# Antibody edits at a partly aromatic surface of RsfS

The site on the bacterial ribosomal silencing factor RsfS posed a mixed chemical problem. Aromatic and aliphatic side chains lay among charged ones, mostly acidic, so an antibody Fv had to cover nonpolar surface while leaving the charges either paired or in water. All structures and outcomes here were predicted, and none rests on a measurement.

Target sequence: MTPMEKARLCLATILERKAVDPVLLHVEGLTTVADYFLITGGNSTRQVQAISRHLQRTLKDKGVKAYGVEGEQEGRWVLLDYGEVVIHVFYQPVREFYDLEGLWVEAPEVSLET

Starting Fv: VH: QVQLQESGPGLVKPSETLSLTCTVSGFSRLSDLVHWVRQAPGKGLEWLGVILLYEGIKYNTPFTSRLTISVDTSKNQFSLKLSSVTAADTAVYYCARGNLSFIYHWGQGTLVTVSS VL: EIVLTQSPDFQSVTPKEKVTITCRASQSIIDFLHWYQQKPDQSPKLLIKHATTLVSGIPSRFSGSGSGTDFTLTINSLEAEDAATYYCQQDRKNPITFGQGTKLEIK

Numbering is sequential along each chain and follows no antibody scheme. Binder residues are marked heavy or light, and all others belong to the target. Each mutant was made from, and compared with, the best design so far, called the reference.

## Heavy CDR-H2

Heavy E55D gave a large predicted gain and became the reference. The glutamate had rested against target V33 and hydrogen-bonded to H88, whereas the shorter aspartate had no persistent partner. The pose shifted: heavy L53 met W77 and bonded to Y98 through the backbone, and heavy Y54 reached V33, while heavy I57 left L103 and W104 and heavy L100 left W77. The benefit probably came from this reseating of the loop.

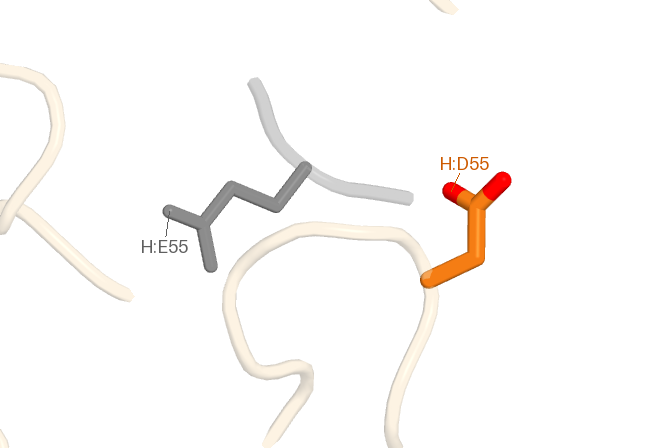
Heavy E55D, with the old binder laid onto the new pose, the old side chain gray and the new one orange; target residues, blue in other close-ups, are too distant to appear. The close-ups each come from a single predicted structure, whose polar contacts are dashed; some don't hold up in repeat predictions, and the text doesn't count them.

Heavy K58I ranked far worse. The lysine had lain against target F97 and Y98 and hydrogen-bonded to the F97 backbone. Isoleucine touched Y98 and L103, but its side chain had no donor for that bond, and heavy L53 lost its hold on W77 and Y98.

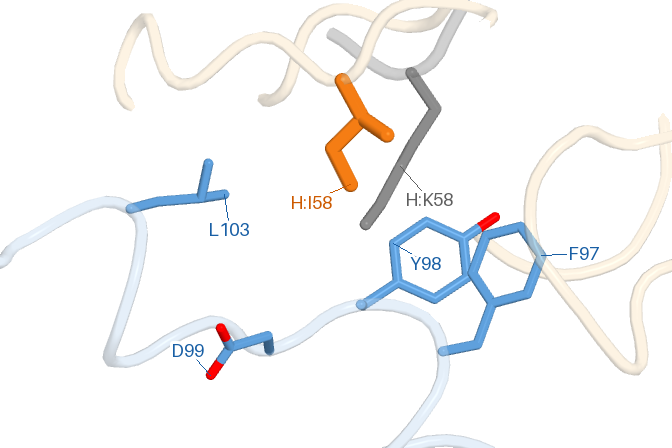
Heavy K58I beside target F97, Y98, D99 and L103.

Heavy K58L was predicted to bind much more weakly. Leucine kept contact with both F97 and Y98, yet the backbone bond and the same heavy L53 contacts disappeared. Covering the two rings was apparently insufficient.

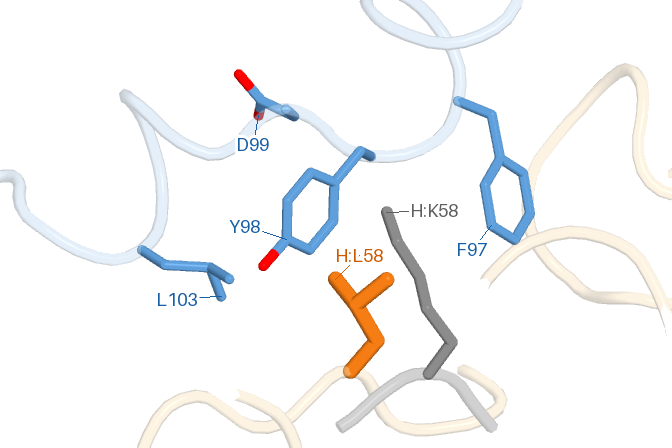
Heavy K58L with target F97, Y98, D99 and L103.

With heavy K58W, predicted affinity fell sharply. Tryptophan lay against Y98 and L103 and bonded to the Y98 backbone, but heavy L53 again came away from W77 and Y98. Together, the three replacements suggested that lysine's flexible chain and charged tip suited this loop arrangement in a way that neither bulk nor a different donor reproduced.

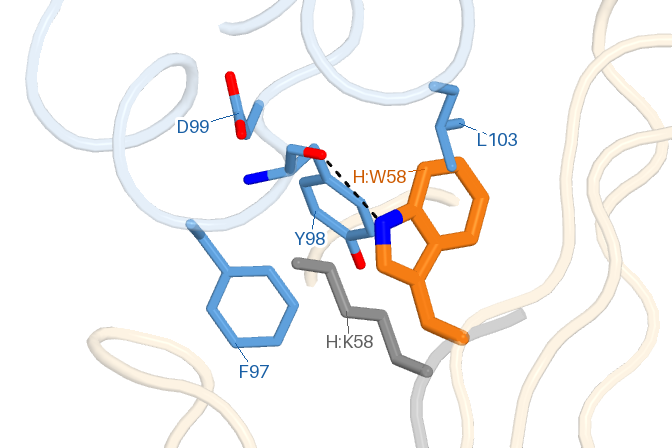
Heavy K58W near target F97, Y98, D99 and L103.

## Light CDR-L3 and heavy CDR-H1

Light N94Y produced a large predicted loss. Tyrosine contacted target F97 as asparagine had, but heavy L53 lost W77 and Y98, and heavy Y54 lost H88. The larger ring may have disturbed the seating of the heavy loop.

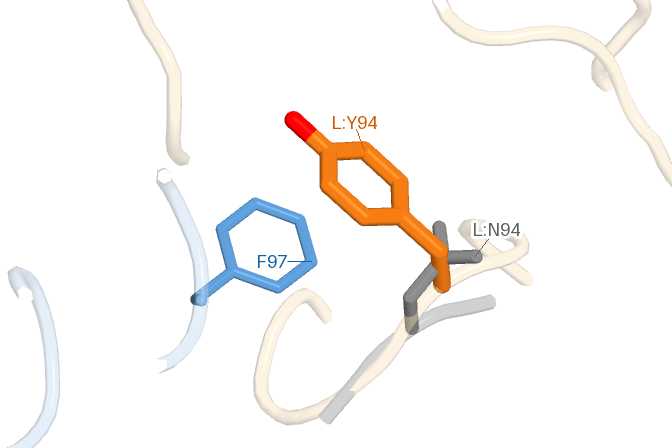
Light N94Y beside target F97.

Heavy R29K left predicted binding essentially unchanged and was not kept. Lysine lay against target E70 as arginine had, so either long, basic side chain seemed adequate. Light N94 lost its F97 contact without evident cost.

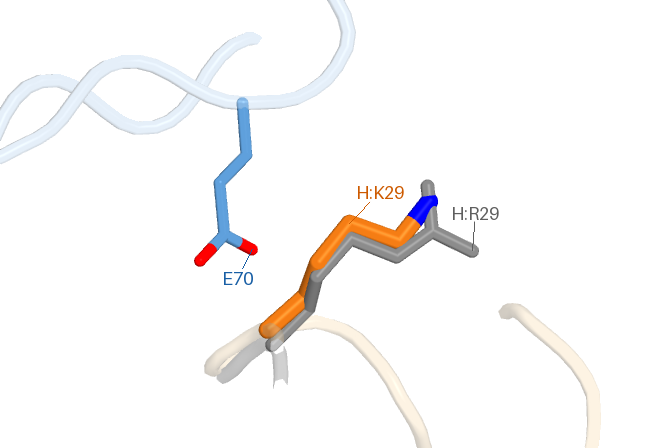
Heavy R29K with target E70.

Heavy L30T was predicted to diminish binding greatly. Leucine had nestled against target L79 and made a backbone hydrogen bond to E70. Threonine lost the bond and only grazed L79, probably because it was too short and polar to cover that patch.

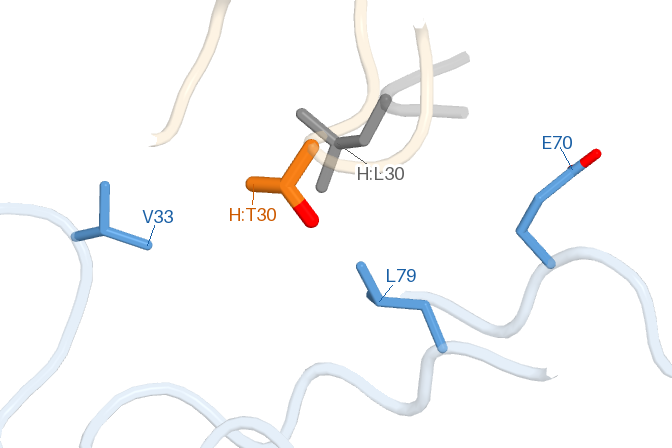
Heavy L30T near target V33, E70 and L79.

Light D91Y ranked far worse. The aspartate had only brushed target F97, while tyrosine formed a hydrogen bond to R76. Elsewhere, however, heavy L30 and heavy S31 lost their hydrogen bonds to E70. Accommodating the ring may have cost more than the new contacts returned.

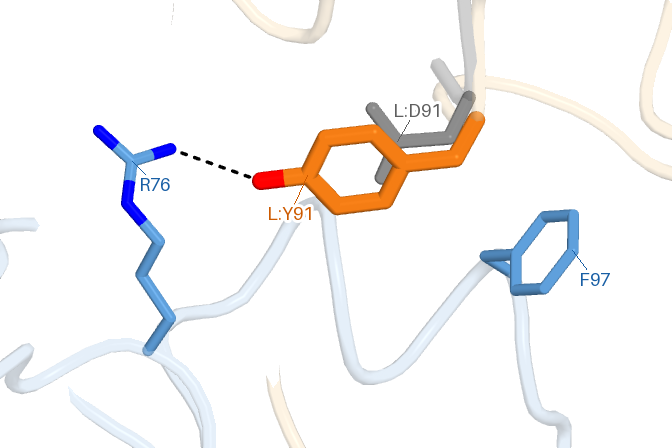
Light D91Y with target R76 and F97.

Predicted affinity fell steeply with light R92Q. Arginine had leaned on target P93 and formed a salt bridge with E96. The shorter, neutral glutamine did neither and made only glancing contact with F97, which pointed to a need for reach and positive charge.

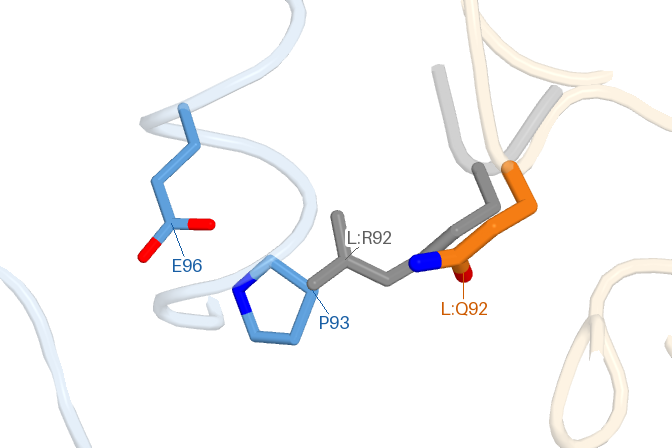
Light R92Q beside target P93 and E96.

## Heavy CDR-H3 and the light loops

Heavy S101D was predicted to boost binding and joined heavy E55D in the reference. Serine had made no lasting contact, whereas aspartate sat against target E74, a pairing of like charges that should be unfavorable. Heavy L33 gained contact with Y98 and heavy L100 with W77, while the CDR-H1 hydrogen bonds to E70 gave way to simple contact through heavy S31. The local chemistry did not explain the gain, although the wider repacking may have contributed.

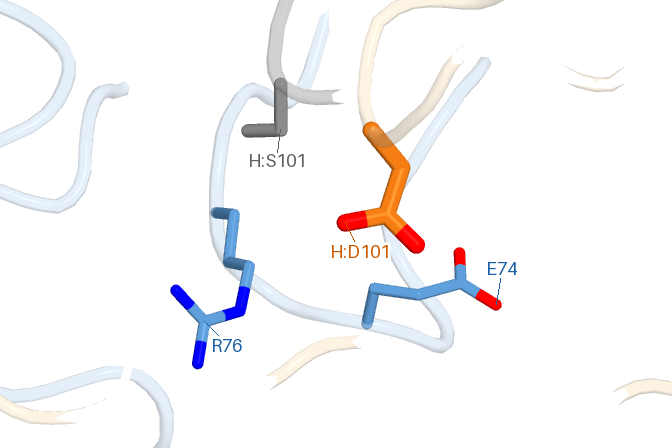
Heavy S101D with target E74 and R76, the old binder laid onto the new pose.

Light F32Y ranked level with the reference and was not retained. The added hydroxyl allowed a hydrogen bond to target R76, and the ring kept Y91 and V94. Contact with P93 and the salt bridge from light K49 to E74 were lost, possibly cancelling any benefit.

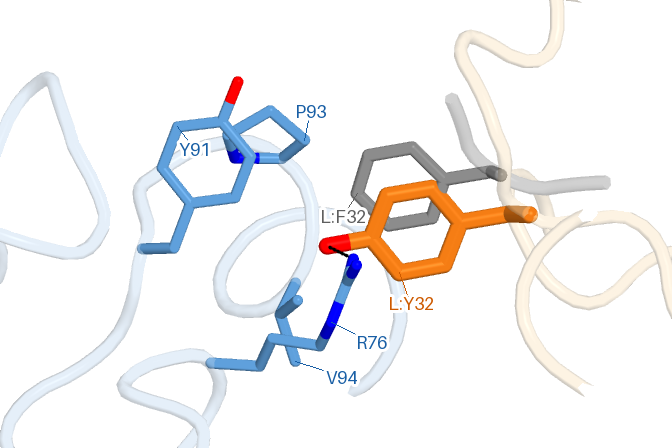
Light F32Y among target R76, Y91, P93 and V94.

Light N94S made no appreciable difference to predicted affinity, so asparagine stayed. Serine preserved the F97 contact and light D91 gained one, while heavy K58 lost a bond to the Y98 backbone. The position appeared to tolerate a small polar residue better than it had tolerated tyrosine.

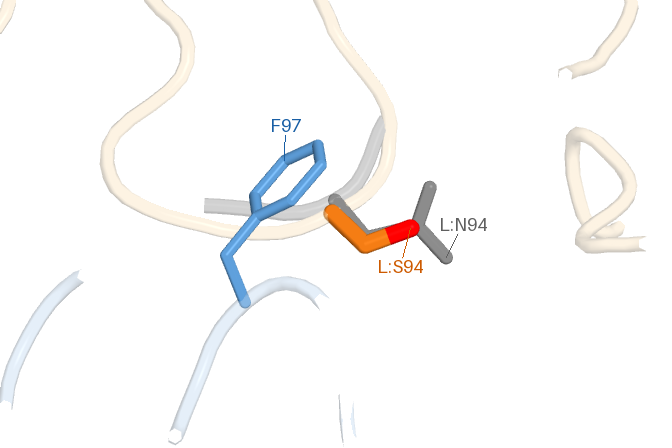
Light N94S next to target F97.

The light I96L mutant was predicted to bind more tightly and became the reference. Both isomers touched target F97, but with leucine, light D91 also settled against that ring, light K93 formed a salt bridge with E96, and heavy K58 reached L103. Moving the side-chain branch outward may have let the neighboring residues fit more closely.

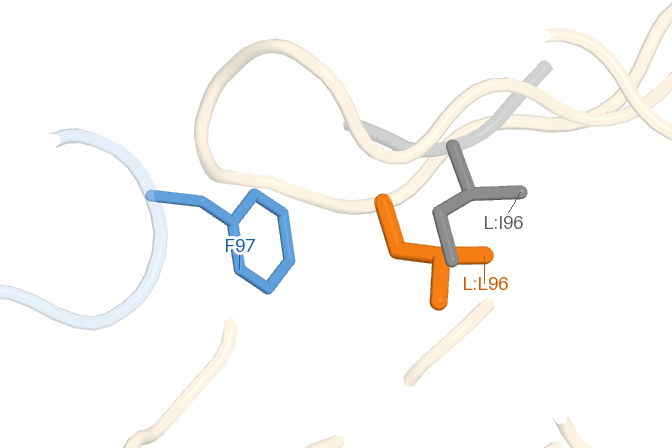
Light I96L with target F97.

Light R92L brought a large predicted loss. Leucine only skimmed P93 and F97 and could not pair with E96. Across the interface, heavy L30 left V33, L79 and D81. As with glutamine, removal of the salt bridge was a likely cause.

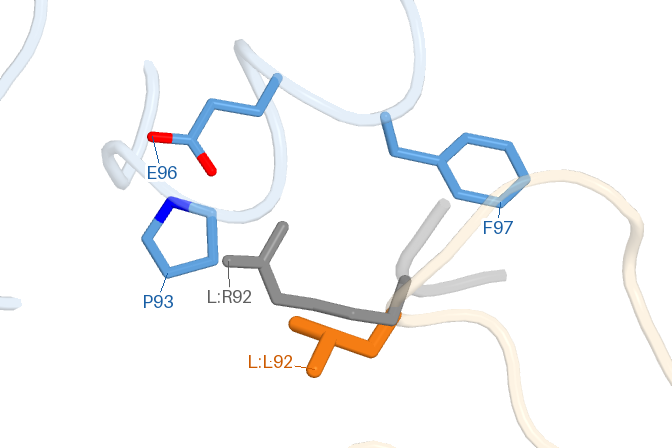
Light R92L near target P93, E96 and F97.

Light D91N was predicted to bind far more weakly. The amide still touched F97, but the pose moved: CDR-H1 regained its hydrogen bonds to E70, while heavy L30 lost V33 and heavy L33 lost Y98. Both neutral replacements had fared poorly, so the carboxylate may have helped to organize the binder's loops, though its target contacts did not establish this.

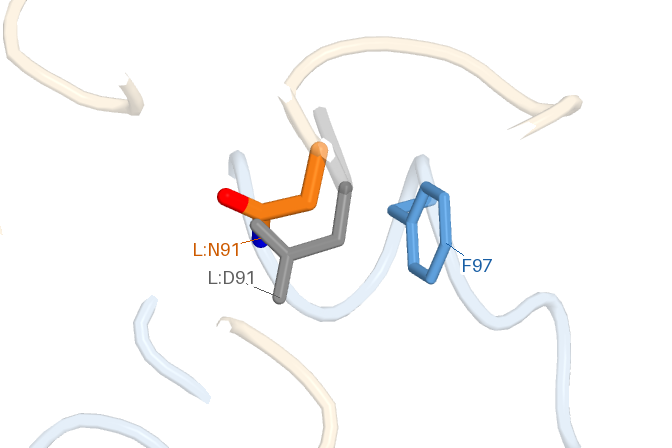
Light D91N beside target F97.

## Heavy loops over the target's strands

Heavy L30S ranked worse. Leucine had spanned target V33, L79 and D81, whereas serine scarcely reached L79, and the CDR-H2 contacts rearranged. As with threonine, a small polar side chain seemed unable to replace the nonpolar coverage.

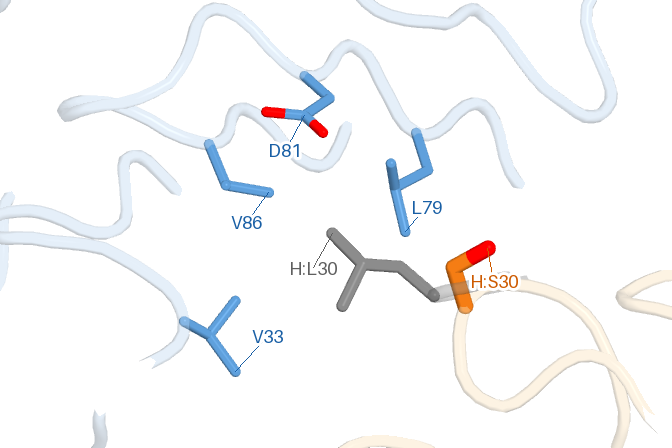
Heavy L30S with target V33, L79, D81 and V86.

Heavy L100Y was predicted to diminish binding substantially. Tyrosine kept leucine's contacts with target E70 and W77, and heavy D101 gained R76, but heavy L52, heavy L53 and heavy K58 lost Y98, F37 and L103, respectively. The bulkier ring may have eased CDR-H2 away from the surface.

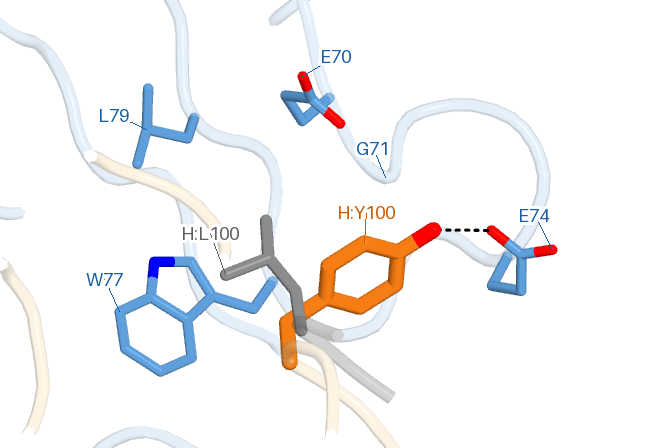
Heavy L100Y among target E70, G71, E74, W77 and L79.

## The interface as a whole

The best design was heavy E55D + heavy S101D + light I96L. It ranked far better than the starting Fv, and its interface was predicted with confidence.

Final Fv: VH: QVQLQESGPGLVKPSETLSLTCTVSGFSRLSDLVHWVRQAPGKGLEWLGVILLYDGIKYNTPFTSRLTISVDTSKNQFSLKLSSVTAADTAVYYCARGNLDFIYHWGQGTLVTVSS VL: EIVLTQSPDFQSVTPKEKVTITCRASQSIIDFLHWYQQKPDQSPKLLIKHATTLVSGIPSRFSGSGSGTDFTLTINSLEAEDAATYYCQQDRKNPLTFGQGTKLEIK

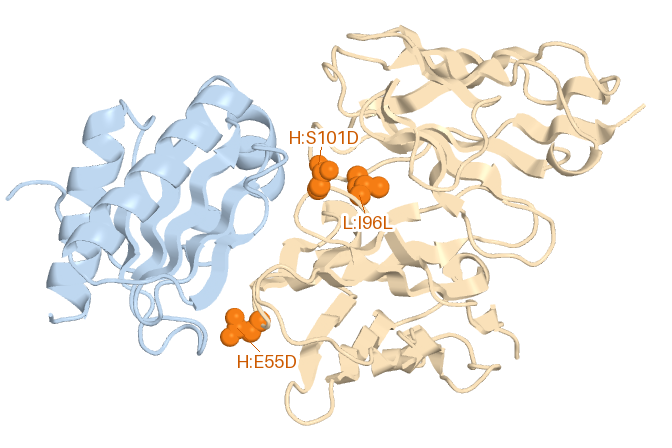
The final complex, with the target pale blue, the binder pale orange and the side chains that differ from the start as orange spheres.

The predictions favored moderately sized aliphatic side chains over the target's strands, with heavy L30 on V33 and L79 and heavy L100 on W77. In CDR-H2 they favored lysine at heavy 58, near the F97 and Y98 backbone, and aspartate over glutamate at heavy 55, which in the final model bonded to T31 and T32. Aspartate was also preferred to serine at heavy 101, although that result gave no general support for pairing like charges.

On the light chain, the predictions favored arginine at light 92 to pair with E96, and leucine at light 96 and aspartate at light 91 around F97. Either phenylalanine or tyrosine served at light 32, and either asparagine or serine at light 94. They argued against removing the charge at heavy 58, light 91 or light 92, shrinking heavy 30 to a polar residue, or placing tyrosine at heavy 100 or light 94. An extra local contact did not ensure a predicted gain, since edits often changed how the other loops met the target.